Scientist: A leucine lies amid the binding site of this target, a DUF4180 domain-containing protein from Actinomycetes. The starting design is a 67-residue minibinder.

The target sequence is MADVLEERAGVPVLVCDPAGPPVATTEQALDLIGGAAWGGAQVVALPAERLDPSFFALGTRFAGDVMQKFVNYRLRLVVVGDISAHLAASGALRALVAESNRHEHIWFVPDLAALDARLAA

The binder starts as NRNIIARKAYLYEYVAGDDNDPEIRRIFPSPEDISEKIDELYDRVEDIEDEEELEEAAEEFVEELAQ

How do they meet?

Colleague: That leucine is target Leu96. The binder's first helix lies across it, reaching target Arg61, Met67 and Glu99, while its third helix meets the target near Ala95. All structures and outcomes here are computed, not measured, and real binding may differ.

Scientist: Binder Pro31, in the third helix, rests against target Arg94 and Ala95. Would the Pro31Asp mutant outcompete the starting design?

Colleague: Yes, it is predicted to, and it becomes the reference, the best design so far, on which further substitutions are made. Asp31 leaves Ala95 but forms a salt bridge with Arg94, and that charge pairing probably explains the gain.

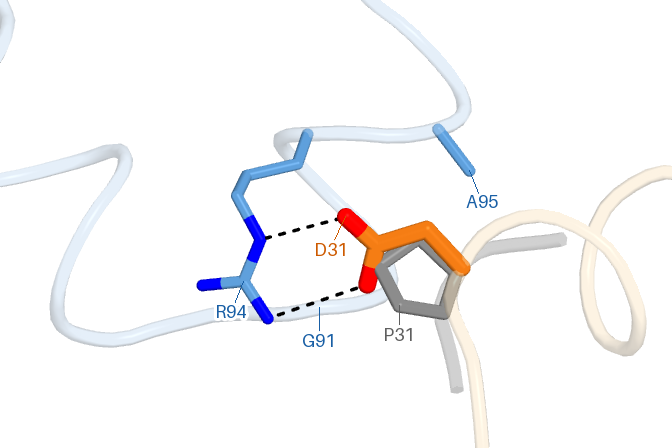
Pro31Asp is shown with the old side chain gray, the new one orange, and target Gly91, Arg94 and Ala95 blue. In every panel, a dashed line is a polar contact in that particular model; the text counts only contacts that most of the models share.

Scientist: Binder Asp19, in a loop, touches and hydrogen-bonds to target Ser90. Tell me whether Asp19Glu affects binding.

Colleague: It seems to: predicted binding weakens. Glu19 keeps the Ser90 bond and adds hydrogen bonds to the backbone of target Gly91 and Ala92, so the contacts don't explain the loss.

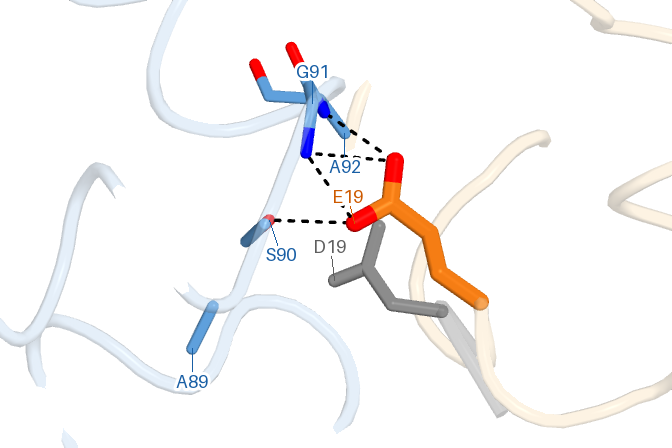
Asp19Glu appears beside target Ser90, Gly91 and Ala92.

Scientist: Binder Tyr10, in the first helix, touches target Gly64 and hydrogen-bonds to Asp65, while binder Asp43, in the third, has no lasting contact. Say whether Tyr10Arg, Asp19Glu and Asp43Glu together hurt or help.

Colleague: Neither, by the prediction, so the reference stays. Arg10 forms a salt bridge with Asp65 and bonds to the backbone of target Arg61, and Glu19 still holds target Ser90. Arg10 might offset the cost of Glu19, but no mutant isolates it.

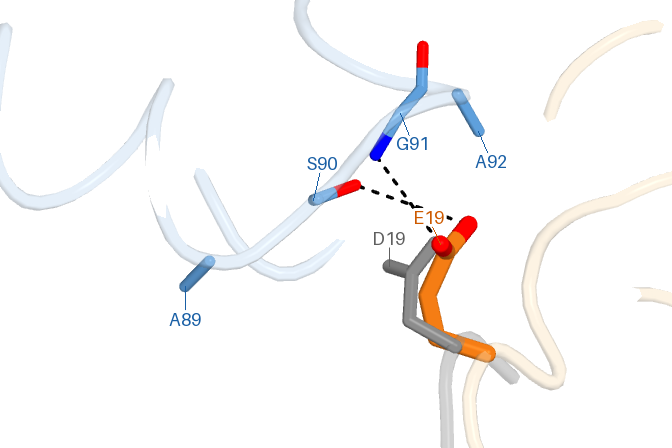
The Asp19Glu substitution of this mutant is drawn with target Ala89 through Ala92.

Scientist: Binder Ala16, in the first helix, only grazes target Ala92. Would Ala16Ser outcompete the reference?

Colleague: No, it is expected to lose. Serine brushes target Leu58 and Ala92, and the backbone hydrogen bond between binder Gly17 and target Gly59 disappears. A hydroxyl may sit poorly between these nonpolar neighbours.

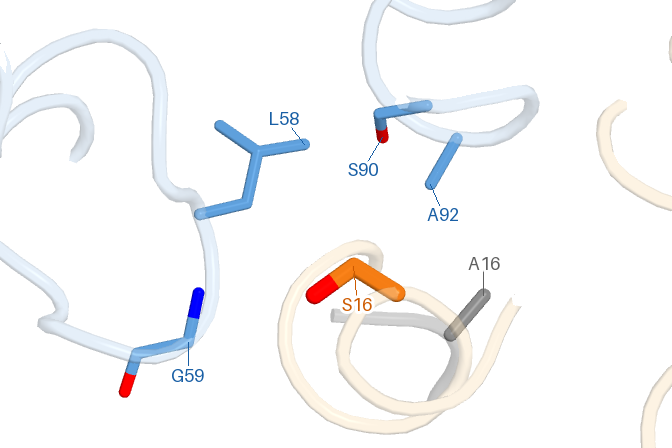
Ala16Ser is shown near target Leu58, Gly59 and Ala92.

Scientist: Binder Ala9, in the first helix, sits against target Leu96. Tell me whether Ala9Trp changes binding.

Colleague: It seems to: modelled binding weakens greatly. Tryptophan reaches target Leu58, Ala63, Met67, Leu96, Ile106 and Phe108 and bonds to Ser100, but binder Ala6 loses target Gln68, and binder Tyr10 loses target Gly64 and Asp65. The large ring probably wedges the helix out of place.

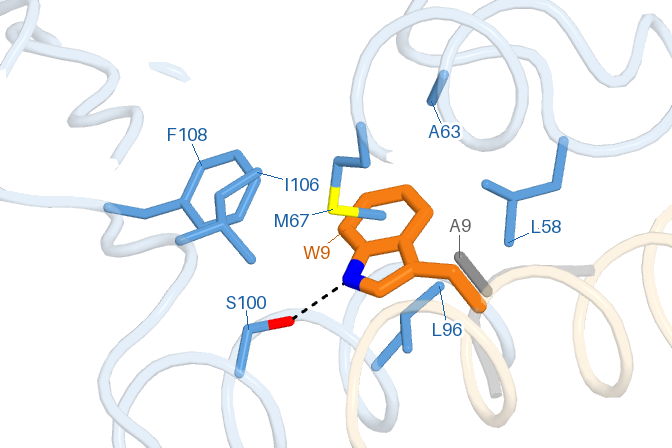
Ala9Trp is drawn among target residues including Met67, Leu96, Ser100 and Phe108.

Scientist: In the binder's first helix, Ala6 touches target Met67 and Gln68, Lys8 forms a salt bridge with target Glu99, and Glu13 meets target Leu58, Arg61 and the Gly64 backbone. Say whether Ala6Asn, Lys8Glu and Glu13Pro together hurt or help.

Colleague: They hurt predicted binding badly, and no reliable placement emerges. Glu8 could repel Glu99, and proline could break the helix, but their effects can't be separated.

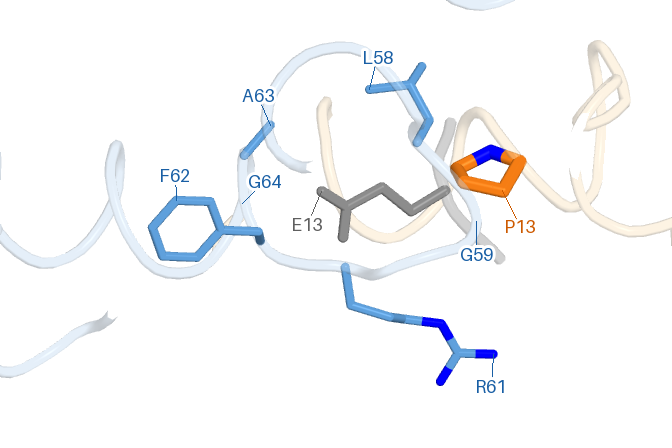
Glu13Pro is overlaid on the earlier design's pose beside target Leu58, Arg61 and Gly64.

Scientist: Binder Ile5, in the first helix, lies against target Glu99, Ser100, His103 and Ile106. Binder Lys8 pairs with Glu99, and binder Glu51, in the fourth helix, has no stable partner. Would Ile5Leu, Lys8Ile and Glu51Asn together beat the reference?

Colleague: No, they are predicted to lose heavily, with the binder's position uncertain. Isoleucine cannot make the salt bridge, which may matter, though the other substitutions could contribute.

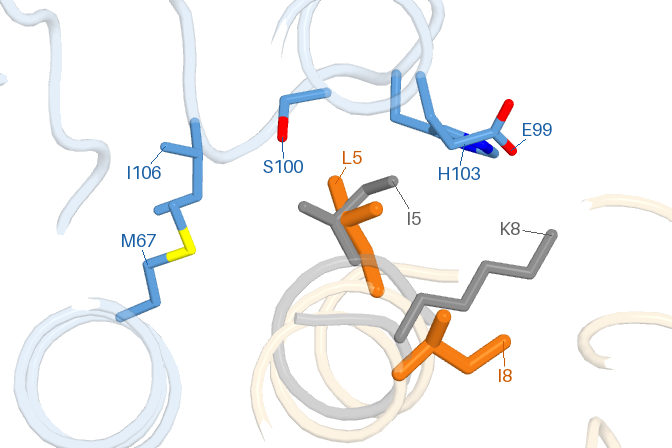
Ile5Leu and Lys8Ile appear with target Glu99, Ser100, His103 and Ile106.

Scientist: Return to binder Ala9, against target Leu96. Tell me whether Ala9Val has an effect.

Colleague: It seems to: computed binding weakens. Valine keeps Leu96 and adds target Met67, but binder Ala6 loses target Met67 and Gln68, and binder Ile5 loses target Ile106. Even modest bulk apparently displaces its neighbours.

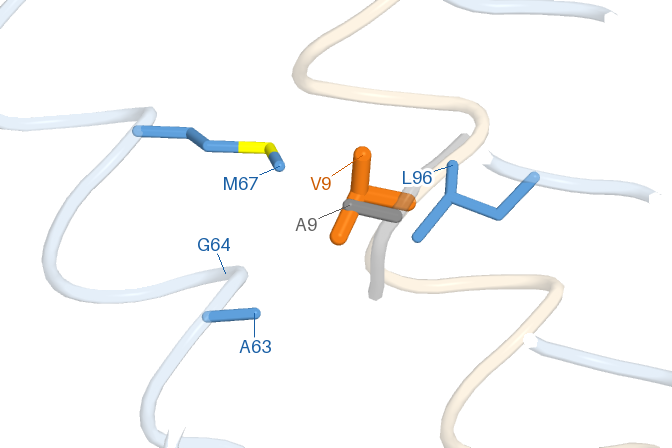
Ala9Val is shown with target Ala63, Gly64, Met67 and Leu96.

Scientist: Binder Asn3, in a loop, touches target Val71, while binder Ala6 meets target Met67 and Gln68, and binder Lys8 meets target Glu99. Do Asn3Met, Ala6Asn and Lys8Pro together hurt or help?

Colleague: They hurt severely in the prediction, which gives no trustworthy arrangement. Proline removes the positive charge and may distort the helix, though no single substitution can be blamed.

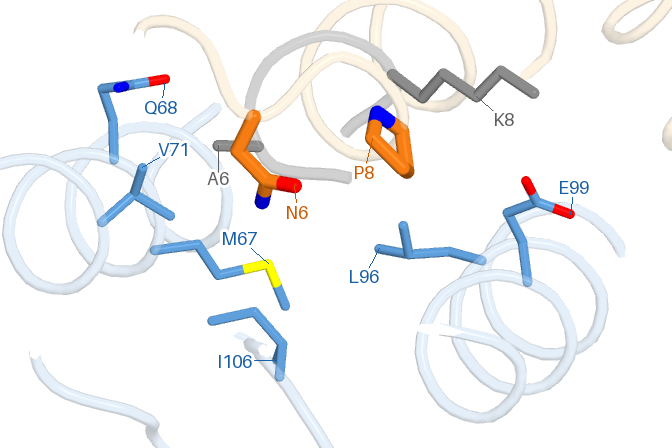
Ala6Asn and Lys8Pro are drawn near target Met67, Gln68, Val71 and Glu99.

Scientist: Would Ala9Ile, replacing the binder alanine on target Leu96, outcompete the reference?

Colleague: No, it is expected to fall behind. Like valine, isoleucine touches target Met67 and Leu96, and binder Ile5 and Ala6 lose the same contacts. Space, more than hydrophobicity, seems to be the constraint.

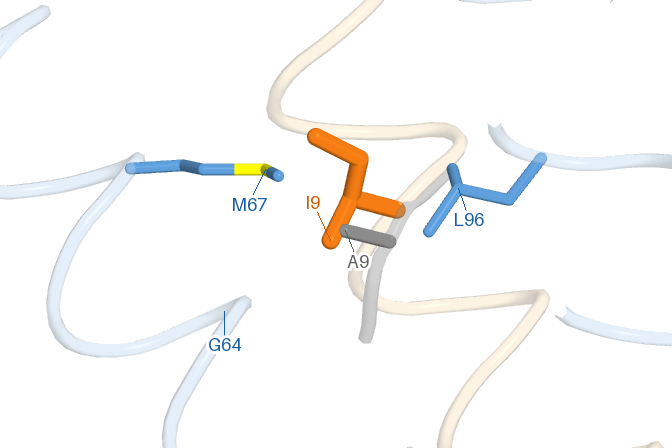
Ala9Ile appears beside target Gly64, Met67 and Leu96.

Scientist: Binder Tyr12, in the first helix, covers target Ala95 and Leu96 and hydrogen-bonds to Glu99. Tell me whether Tyr12Val affects binding.

Colleague: It seems to: predicted binding drops. Valine touches only target Ala92, and binder Ala6 and Tyr10 also lose contacts. It is probably too short to cover this nonpolar patch.

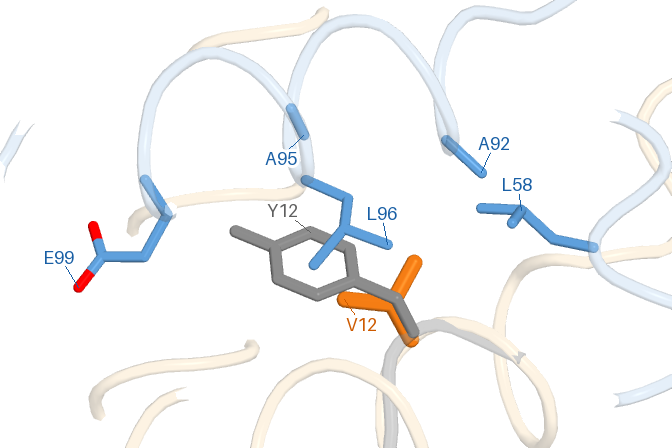
Tyr12Val is shown with target Ala92, Ala95, Leu96 and Glu99.

Scientist: Binder Ala6 touches target Met67 and Gln68, binder Asp31 pairs with target Arg94, and binder Ser35, in the third helix, skims target Ala95. Say whether Ala6Val, Asp31Ala and Ser35Ala together hurt or help.

Colleague: They help predicted binding, and all three enter the reference. Val6 keeps both contacts and adds target Val71, Ala31 trades the salt bridge for contact with target Gly91, and Ala35 still skims Ala95. Fuller nonpolar packing by valine could contribute, but the gain belongs to the set.

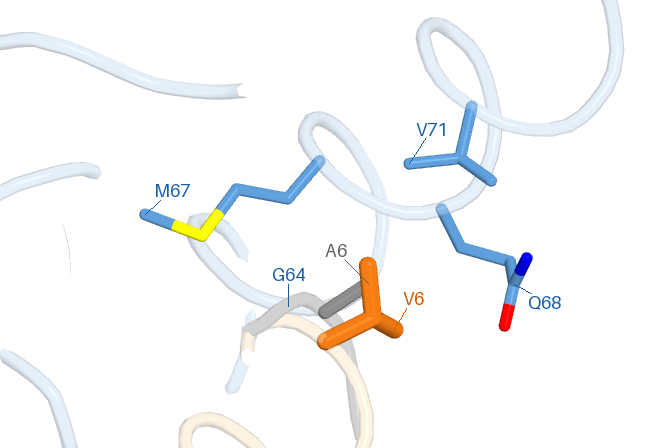
Ala6Val is drawn with target Met67, Gln68 and Val71.

Scientist: Binder Gly17, in the first helix, makes a backbone hydrogen bond with target Gly59. Would Gly17Met outcompete this reference?

Colleague: No, it is predicted to lose by a wide margin. Methionine touches Gly59, but the hydrogen bond is gone. Glycine, having no side chain, probably permits the close approach or backbone shape that the bond requires.

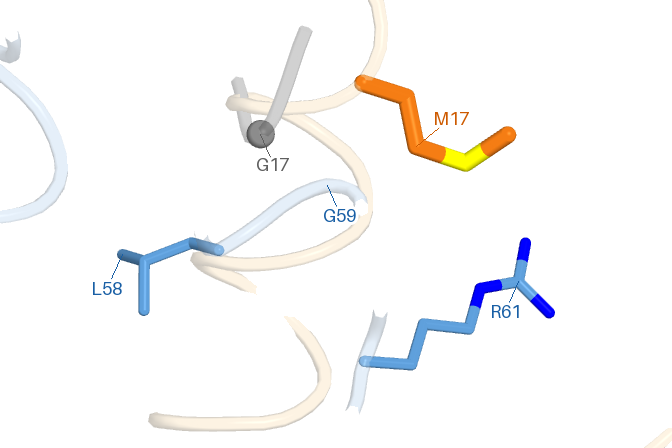
Gly17Met appears near target Leu58, Gly59 and Arg61.

Scientist: Binder Lys8 still forms its salt bridge with target Glu99. Tell me whether Lys8Asn alone matters.

Colleague: It seems to: modelled binding weakens sharply, and the binder cannot be placed reliably. Asparagine is short and neutral, so losing the bridge is a likely cause, though it also suits helices less well.

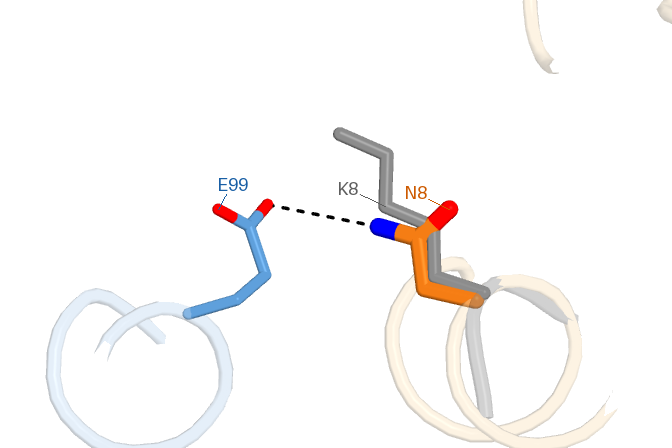
Lys8Asn is shown opposite target Glu99.

Scientist: Say whether Ala9Lys, at the binder's contact with target Leu96, hurts or helps.

Colleague: It is expected to hurt greatly, with no dependable structure to inspect. A long, charged side chain presumably fits badly into a tight, largely nonpolar space.

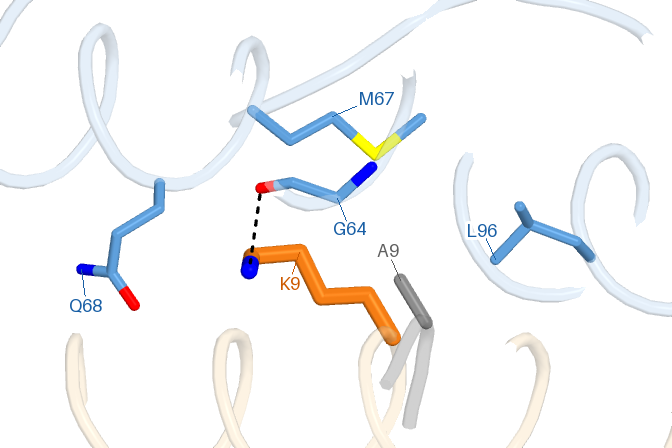
Ala9Lys is drawn among target Gly64, Met67, Gln68 and Leu96.

Scientist: Binder Tyr12 still covers target Ala95 and Leu96 and bonds to Glu99. Would Tyr12Leu outcompete the reference?

Colleague: Yes, it is predicted to, and it becomes the reference. Leucine gives up the hydrogen bond but spans target Ala92, Ala95 and Leu96, where valine reaches only Ala92. Binder Asp19 gains bonds to the backbone of target Gly91 and Ala92, although binder Ala9 and Tyr10 loosen. Leucine's length and shape seem to match the patch.

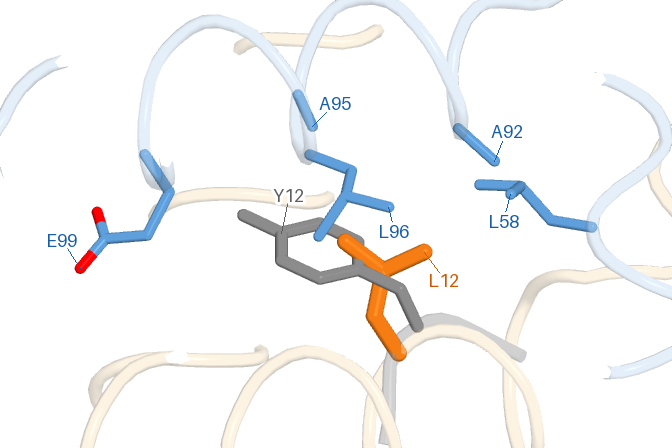
Tyr12Leu appears with target Ala92, Ala95, Leu96 and Glu99.

Scientist: Binder Leu12 now covers that patch, binder Ile5 meets target Glu99, Ser100 and His103, and binder Ala9 grazes target Met67 and Leu96. Tell me whether Ile5Gln, Ala9Glu and Leu12Trp together affect binding.

Colleague: They seem to: predicted binding is far weaker, and the docking is unresolved. Glutamate in the cramped position 9 is a plausible culprit, but polar glutamine or bulky tryptophan could also disturb the packing.

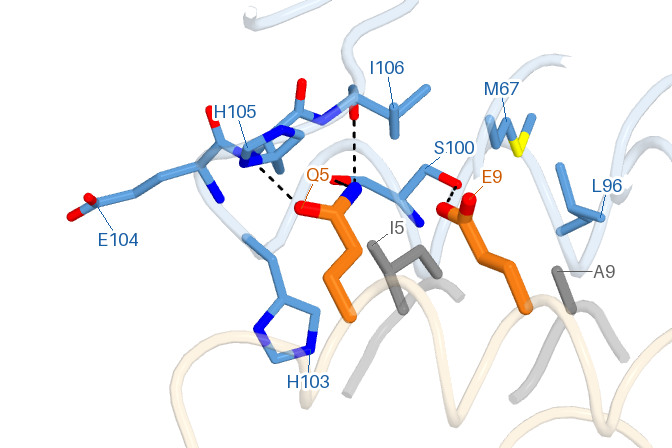
Ile5Gln and Ala9Glu are shown near target Met67, Leu96, Ser100 and His103.

Scientist: Which design is best overall?

Colleague: The one carrying Ala6Val, Tyr12Leu, Pro31Ala and Ser35Ala relative to the start. It is predicted to bind far better, with a confidently modelled interface.

Its sequence is NRNIIVRKAYLLEYVAGDDNDPEIRRIFPSAEDIAEKIDELYDRVEDIEDEEELEEAAEEFVEELAQ

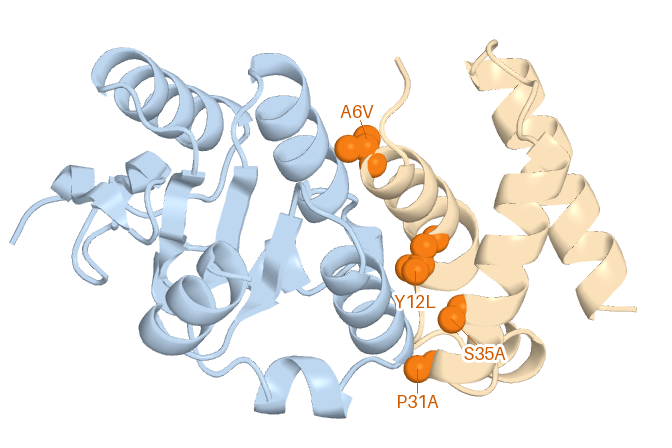
The final complex shows the target in pale blue and the binder in pale orange, with side chains that differ from the start as orange spheres.

Scientist: What does this target want from a binder?

Colleague: The predictions favor a first helix carrying medium-sized nonpolar side chains: Leu12 over target Ala92, Ala95 and Leu96, Ile5 by target Ser100 and His103, and Val6 by target Met67 and Val71, though positions 5 and 6 never change alone. Around them they favor polar anchors, with binder Lys8 paired to target Glu99, binder Gly17 against the target Gly59 backbone, and binder Asp19 at target Ser90. Binder Glu13 also keeps its bond to the target Gly64 backbone. Binder position 31 accepts aspartate or, alongside other substitutions, alanine.

They disfavor side chains larger than alanine at binder position 9, serine at 16, valine at 12, methionine at 17, glutamate alone at 19, and losing Lys8. Prolines in the first helix are suspect too. Extra contacts from a bigger side chain are no guarantee of better predicted binding, especially when its neighbours lose theirs.